# Side-chain changes in a minibinder against a PadR-family regulator

A tryptophan, the only one in its chain, lies within a largely helical site on the target, a PadR-family transcriptional regulator from Veillonellaceae. A 70-residue minibinder faces this site with two helices joined by a loop.

Target sequence: MYLSVHDSDRKRAFTLASRHSLKGGTMQVQLKKGVMDMLVLALLTQSDRYGYEIVSTISEYIEISEGTIYPLFNRLKKEKYVETYLKESSTGPSRKYYHITADGRTAYNQMRQEWDEFSGVINILLKGVDYNEQK

Starting binder, the first lead: MSFREILERAIEAFERKAERLREAIARARRGESSSGFSEDYLEWRYALTMIALRILREALAAEEERERRQ

Computed backbone of the complex, before any changes:
Amino acid sequence: MYLSVHDSDRKRAFTLASRHSLKGGTMQVQLKKGVMDMLVLALLTQSDRYGYEIVSTISEYIEISEGTIYPLFNRLKKEKYVETYLKESSTGPSRKYYHITADGRTAYNQMRQEWDEFSGVINILLKGVDYNEQK
Amino acid sequence: MSFREILERAIEAFERKAERLREAIARARRGESSSGFSEDYLEWRYALTMIALRILREALAAEEERERRQ
């Protein structure tokens, strides 16, 4: 079936979307970058954490390299979403701890809302099967 | 409401969101937002929206094909 008017509008929108999505890398790169930022901030809403603890926790679920994680920490600090401090240890080396700022909490809440809207697409697909079979 | 209708309404909502984000990104690129992260964040939101649209559109096409076979 050919929907020439609607096809033209959708093609134009897709072309503009592609141009906008090219800044900052591919769409997959942007997705992973934002999810990782959100996950780091989510952990810090619970408590201050040292860098290795953050990496260790996230690595349980997502493959992470040092080349990925340290630029992420630097980015969050540059945007003032987190602050760092050194905490001395009586039994080991000093550790750099990360603390989420008020701006960081605001950013996290917005990222979380965006993620919930996105993941709702998956839920629509899954619940659509249940919804159609609910009788 | 049928599954097809649920998909159609979701697609419409995400298309409106994509349009608003395109406008916001254009404003940010013209310097009407001074935050580099704000532009990166808008691009992240846009990427999520466009991925969701791709998934929904593919699901709608599959659902329409399934309905034709019934």

All structures and effects on binding are computed with a model rather than measured.

## 1. Design with A10I and E43Q

A10I and E43Q give a binder predicted to be on par with the current lead. In the first helix, Ile10 gains contact with target Ile124, while in the second, Gln43 loses the glutamate's contact with target Lys23. The pose shifts and binder Leu48 leaves target Leu31 and Trp115, so gains and losses may cancel. Neither change is kept.

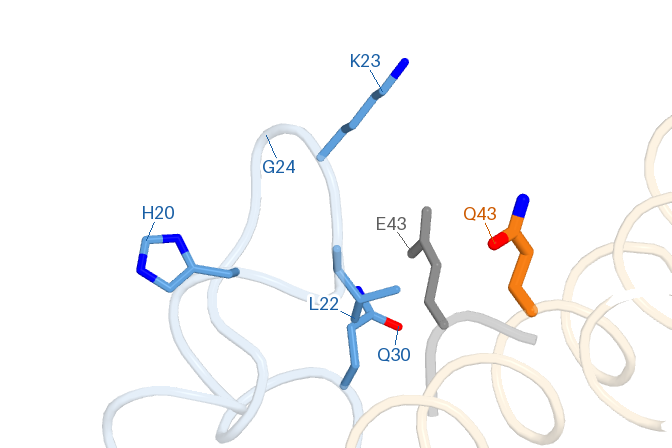
E43Q near target Lys23, with the old side chain gray, the new one orange and target residues blue. Here and below, any dashes link polar atoms that lie close in one sampled model; the text follows the consensus of the predictions, so the two can differ.

## 2. Design with R22A

With R22A, the modelled binder appears to bind just as tightly, and the current lead stands. Shortening this first-helix arginine nearly removes its contact with target His20, but binder Ile25 now meets that histidine, perhaps compensating.

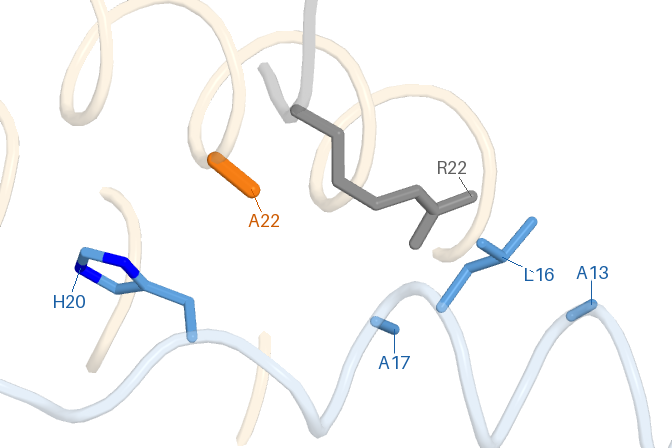
R22A near target Ala17 and His20.

## 3. Design with Y41T and A47L

Bearing Y41T and A47L, the binder is predicted to bind less strongly and is set aside. In the current lead's second helix, Tyr41 hydrogen-bonds to the backbone of target Gln110 and rests against Met111, while Ala47 grazes target Met27 and Gln30. Losing the tyrosine's contacts may matter, but the new pose is too uncertain to tell.

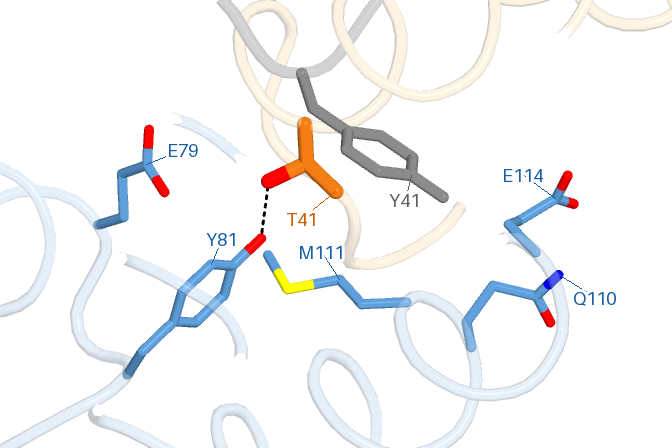
Y41T near target Gln110 and Met111.

## 4. Design with R45F

Against the current lead, the computed outcome of R45F is strongly positive for binding. In the second helix, Arg45 forms a salt bridge with target Glu114; phenylalanine instead lies against Gln110, Met111 and Glu114. The pose shifts, bringing binder Phe37 onto target Ala107 and binder Trp44 onto target Val35. Covering the methionine and neighbouring side-chain carbons with a ring probably outweighs the lost charge pair. This design becomes the current lead.

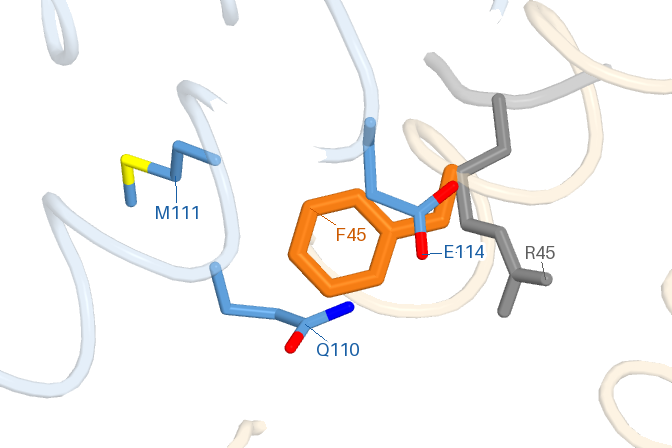
R45F near target Gln110, Met111 and Glu114.

## 5. Design with F3M and I6T

F3M and I6T are expected to make a far poorer binder and are dropped. Early in the first helix, Phe3 covers target Ile124, Leu125 and Gly128, and Ile6 brushes Ile124. A flexible methionine and a polar threonine may suit this nonpolar patch poorly, though no reliable pose emerges.

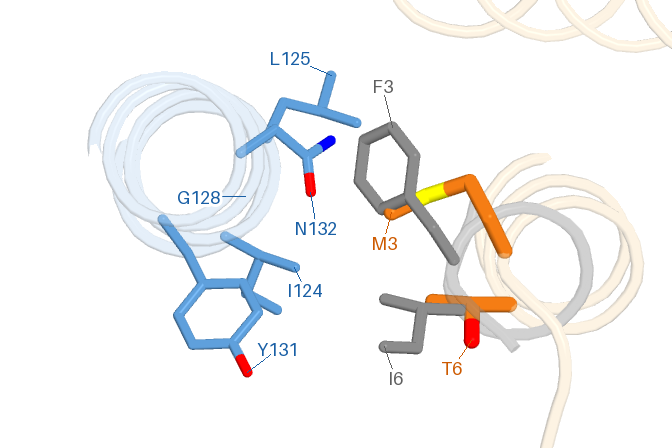
F3M and I6T near target Ile124, Leu125 and Gly128.

## 6. Design with S2F and E63L

With S2F and E63L, the modelled binder appears to bind less tightly, so neither is kept. Near the amino terminus, Phe2 only skims target Tyr131, as serine does, while second-helix Leu63 loses a marginal contact with target Asn132. The added hydrophobic surface finds no firm partner, and binder Phe3 slips off target Leu125.

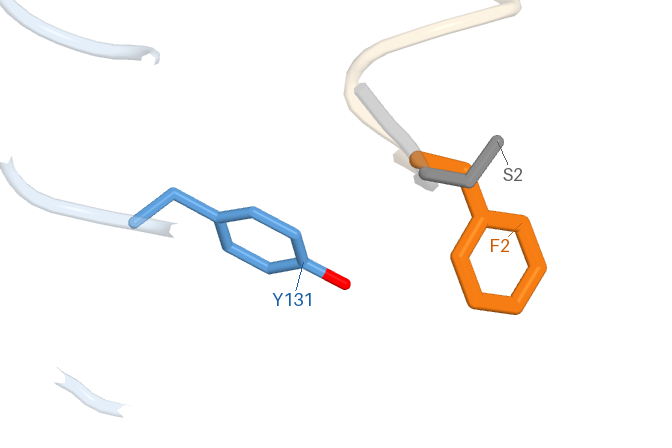
S2F near target Tyr131.

## 7. Design with Y41T and A47L alongside Phe45

Bearing Y41T and A47L, the binder is now predicted to bind more strongly and becomes the current lead. Tyr41, which in the shifted pose contacts target Asp37, Glu79, Tyr81 and Met111, gives way to a threonine hydrogen-bonded to Tyr81. Leu47 reaches target Met27, Gln30 and Leu31, where alanine makes no lasting contact. The binder's loop also settles against target Glu79, Tyr81 and Thr106, perhaps because threonine leaves it room. Only R45F separates this from design 3, so the pair's value depends on its background.

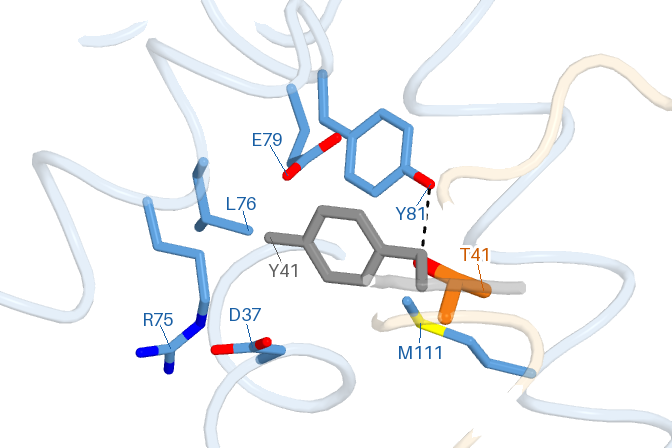
Y41T near target Asp37, Glu79 and Tyr81.

## 8. Design with K17H and L48I

The computed outcome of K17H with L48I is strongly negative for binding, and the current lead stands. First-helix Lys17 forms salt bridges with target Glu114 and Glu117, while second-helix Leu48 nestles against target Glu114, Trp115 and Phe118. Histidine is shorter and mostly neutral, and isoleucine branches closer to the backbone. Either could be responsible, and the variant cannot be placed reliably.

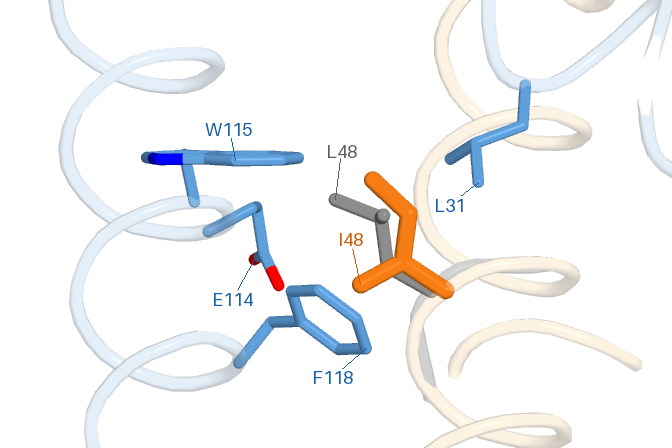
L48I, laid onto the earlier pose, near target Trp115 and Phe118.

## 9. Design with W44S and Y46L

W44S and Y46L, both in the second helix, are predicted to give a far poorer binder and are discarded. Trp44 hydrogen-bonds to the backbone of target Leu31 and contacts Gly34, Val35, Met38, Met111 and Trp115; binder Tyr46 meets target His20. Serine could hardly fill the indole's space, a plausible cause, although the changes are paired and the pose is uncertain.

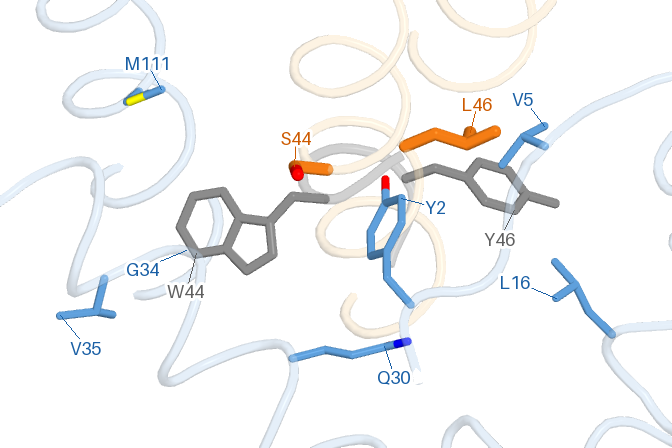
W44S and Y46L near target Leu16, Gly34, Val35 and Met111.

## 10. Design with F14W and L56W

With F14W and L56W, one on each helix, the modelled binder appears to bind less tightly and is not retained. Trp14 keeps the phenylalanine's contacts with target Glu117 and Val121, while Trp56 keeps target Val121 and adds Ile124. Binder Phe3 loses that same isoleucine, suggesting that the extra bulk displaces existing packing.

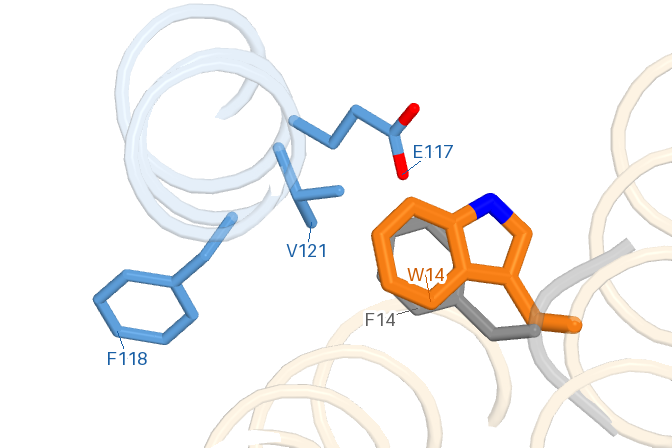
F14W near target Glu117, Phe118 and Val121.

## 11. Design with M50I and A52W

Bearing M50I and A52W, the binder is expected to bind far less strongly, and both are dropped. In the second helix, Met50 touches target Leu16 and Ala52 sits against target Val121. Tryptophan may not fit where alanine does, but without a dependable pose the isoleucine cannot be excluded as a cause.

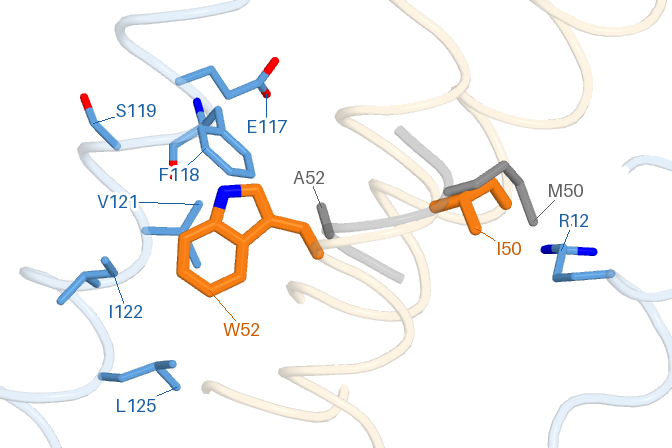
A52W and M50I near target Arg12, Phe118 and Val121.

## 12. Design with D40S and I51M

The computed outcome of D40S with I51M is positive for binding, making this the current lead. In the second helix, Asp40 lies near the likewise negative target Glu79, whereas neutral serine just grazes target Arg75 and Glu79. Met51 retains the isoleucine's partners, target Met27 and Phe118. Relief of repulsion is a reasonable explanation, though the flexible methionine may also fit better.

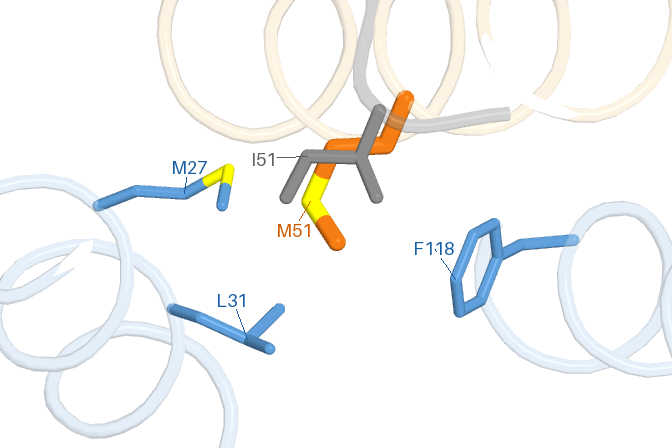
I51M near target Met27, Leu31 and Phe118.

## 13. Design with S38Y

S38Y in the loop is predicted to make a far poorer binder and is rejected. Tyrosine still touches target Glu79 and keeps the backbone hydrogen bond to target Tyr81, but loses the serine's hydrogen bond to Glu79. Binder Ser40 bonds to that glutamate instead, so the small size of Ser38 may matter as well as its hydroxyl.

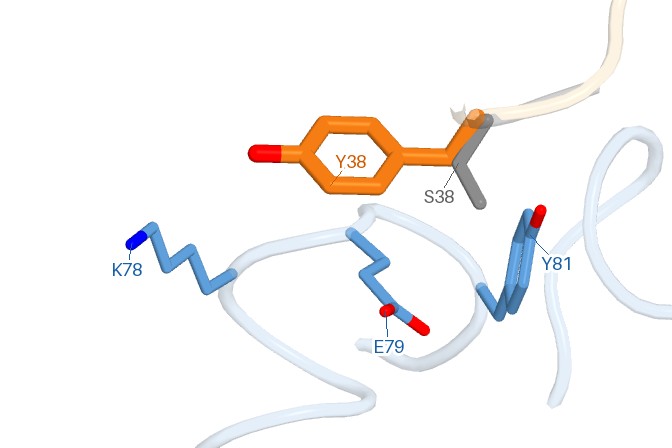
S38Y near target Lys78, Glu79 and Tyr81.

## 14. Design with T41Y

With T41Y, the modelled binder appears to bind less tightly, so threonine stays. Tyrosine trades the hydrogen bond to target Tyr81 for one to Asp37 and touches more residues, yet binder Phe37 and Ser38 lose their packing against target Thr106 and Glu79. This reversal isolates the benefit of Thr41, which probably lets the loop approach.

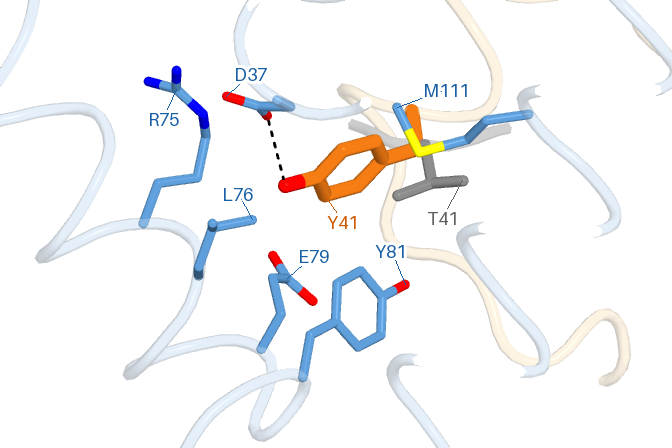
T41Y near target Asp37, Glu79, Tyr81 and Met111.

## 15. Design with I6E and A52G

Bearing I6E and A52G, the binder has essentially unchanged predicted strength, and neither is adopted. Where Ile6 only brushes target Ile124, Glu6 lies against it and forms a salt bridge with target Lys127. Gly52, like alanine, scarcely meets target Phe118 and Val121. Binder Met51 loses target Met27, possibly offsetting any gain.

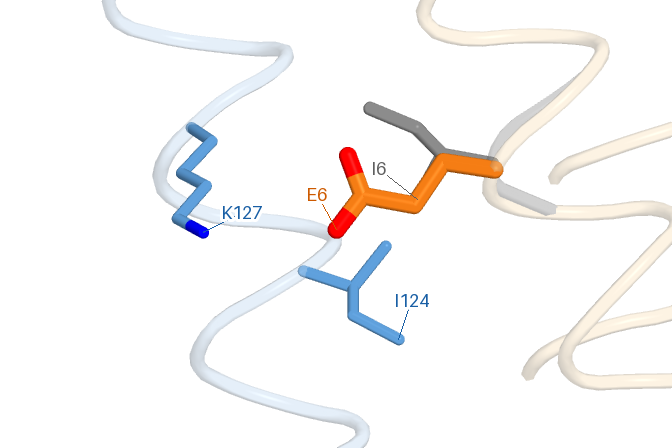
I6E near target Ile124 and Lys127, with the old binder laid onto the new pose.

## 16. Design with I6E and S33D

The computed outcome of I6E with S33D is flat for binding, leaving the current lead in place. Glu6 again engages target Ile124 and Lys127, while loop position 33 has no stable contact as either residue. Two level results suggest that this salt bridge adds little, perhaps because water competes for both charges.

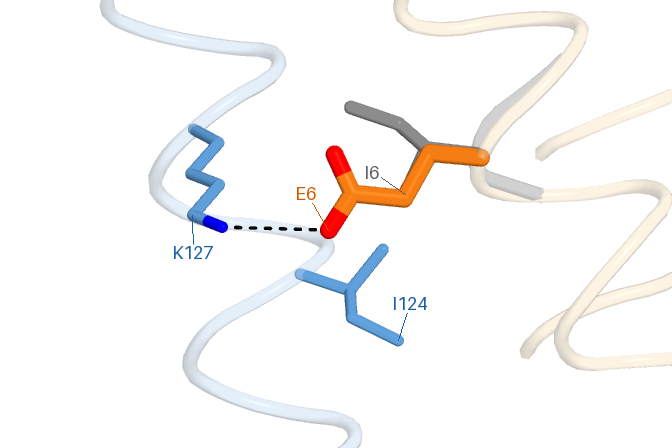
I6E beside target Ile124 and Lys127, with the old binder superimposed on the new pose.

## 17. Design with W44Y and M51I

W44Y and M51I are predicted to give a far poorer binder and are not kept. Tyr44 touches target Leu31 and Gly34 but lacks the indole's hydrogen bond and its contacts with target Val35, Met111 and Trp115. Ile51 keeps target Met27 and Phe118, so the contacts point to position 44, although neither change is tested alone.

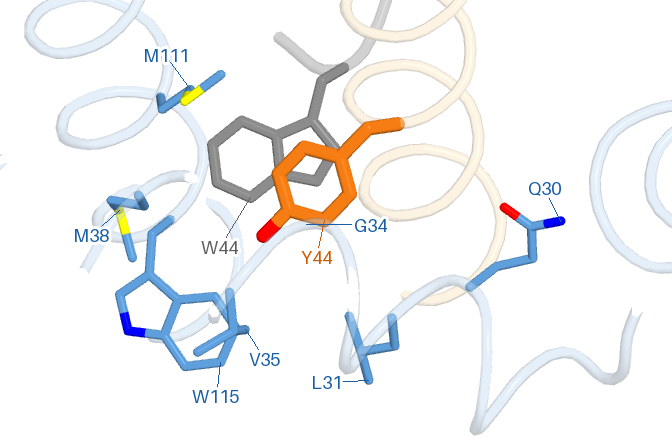
W44Y near target Leu31, Gly34, Val35 and Trp115.

## The resulting interface

The best design is design 12, which carries D40S, Y41T, R45F, A47L and I51M and is predicted to bind far better than the start.

Final sequence: MSFREILERAIEAFERKAERLREAIARARRGESSSGFSESTLEWFYLLTMMALRILREALAAEEERERRQ

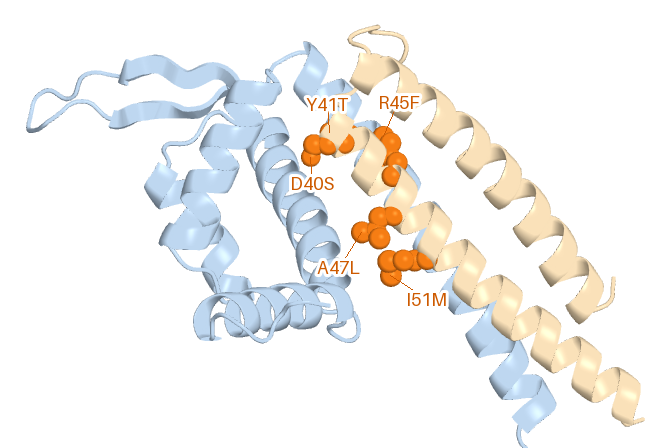
The final complex, with the target pale blue, the binder pale orange and side chains that differ from the start as orange spheres.

The predictions favor a hydrophobic face on the binder's second helix. Trp44 reaches the backbone of target Leu31, Phe45 covers target Met111, and Leu47, Leu48 and Met51 together meet target Met27, Leu31, Trp115 and Phe118. With Phe45 present, small hydroxyl residues are favored at binder positions 38 and 41, and possibly 40, facing target Glu79 and Tyr81. Paired changes also suggest keeping binder Phe3 near target Leu125, and binder Lys17 by target Glu114 and Glu117.

The same predictions argue against tyrosine at binder positions 38 and 41 in this pose. More tentatively, they disfavor shrinking Trp44, placing a negative charge beside target Glu79, and crowding target Val121 with tryptophans.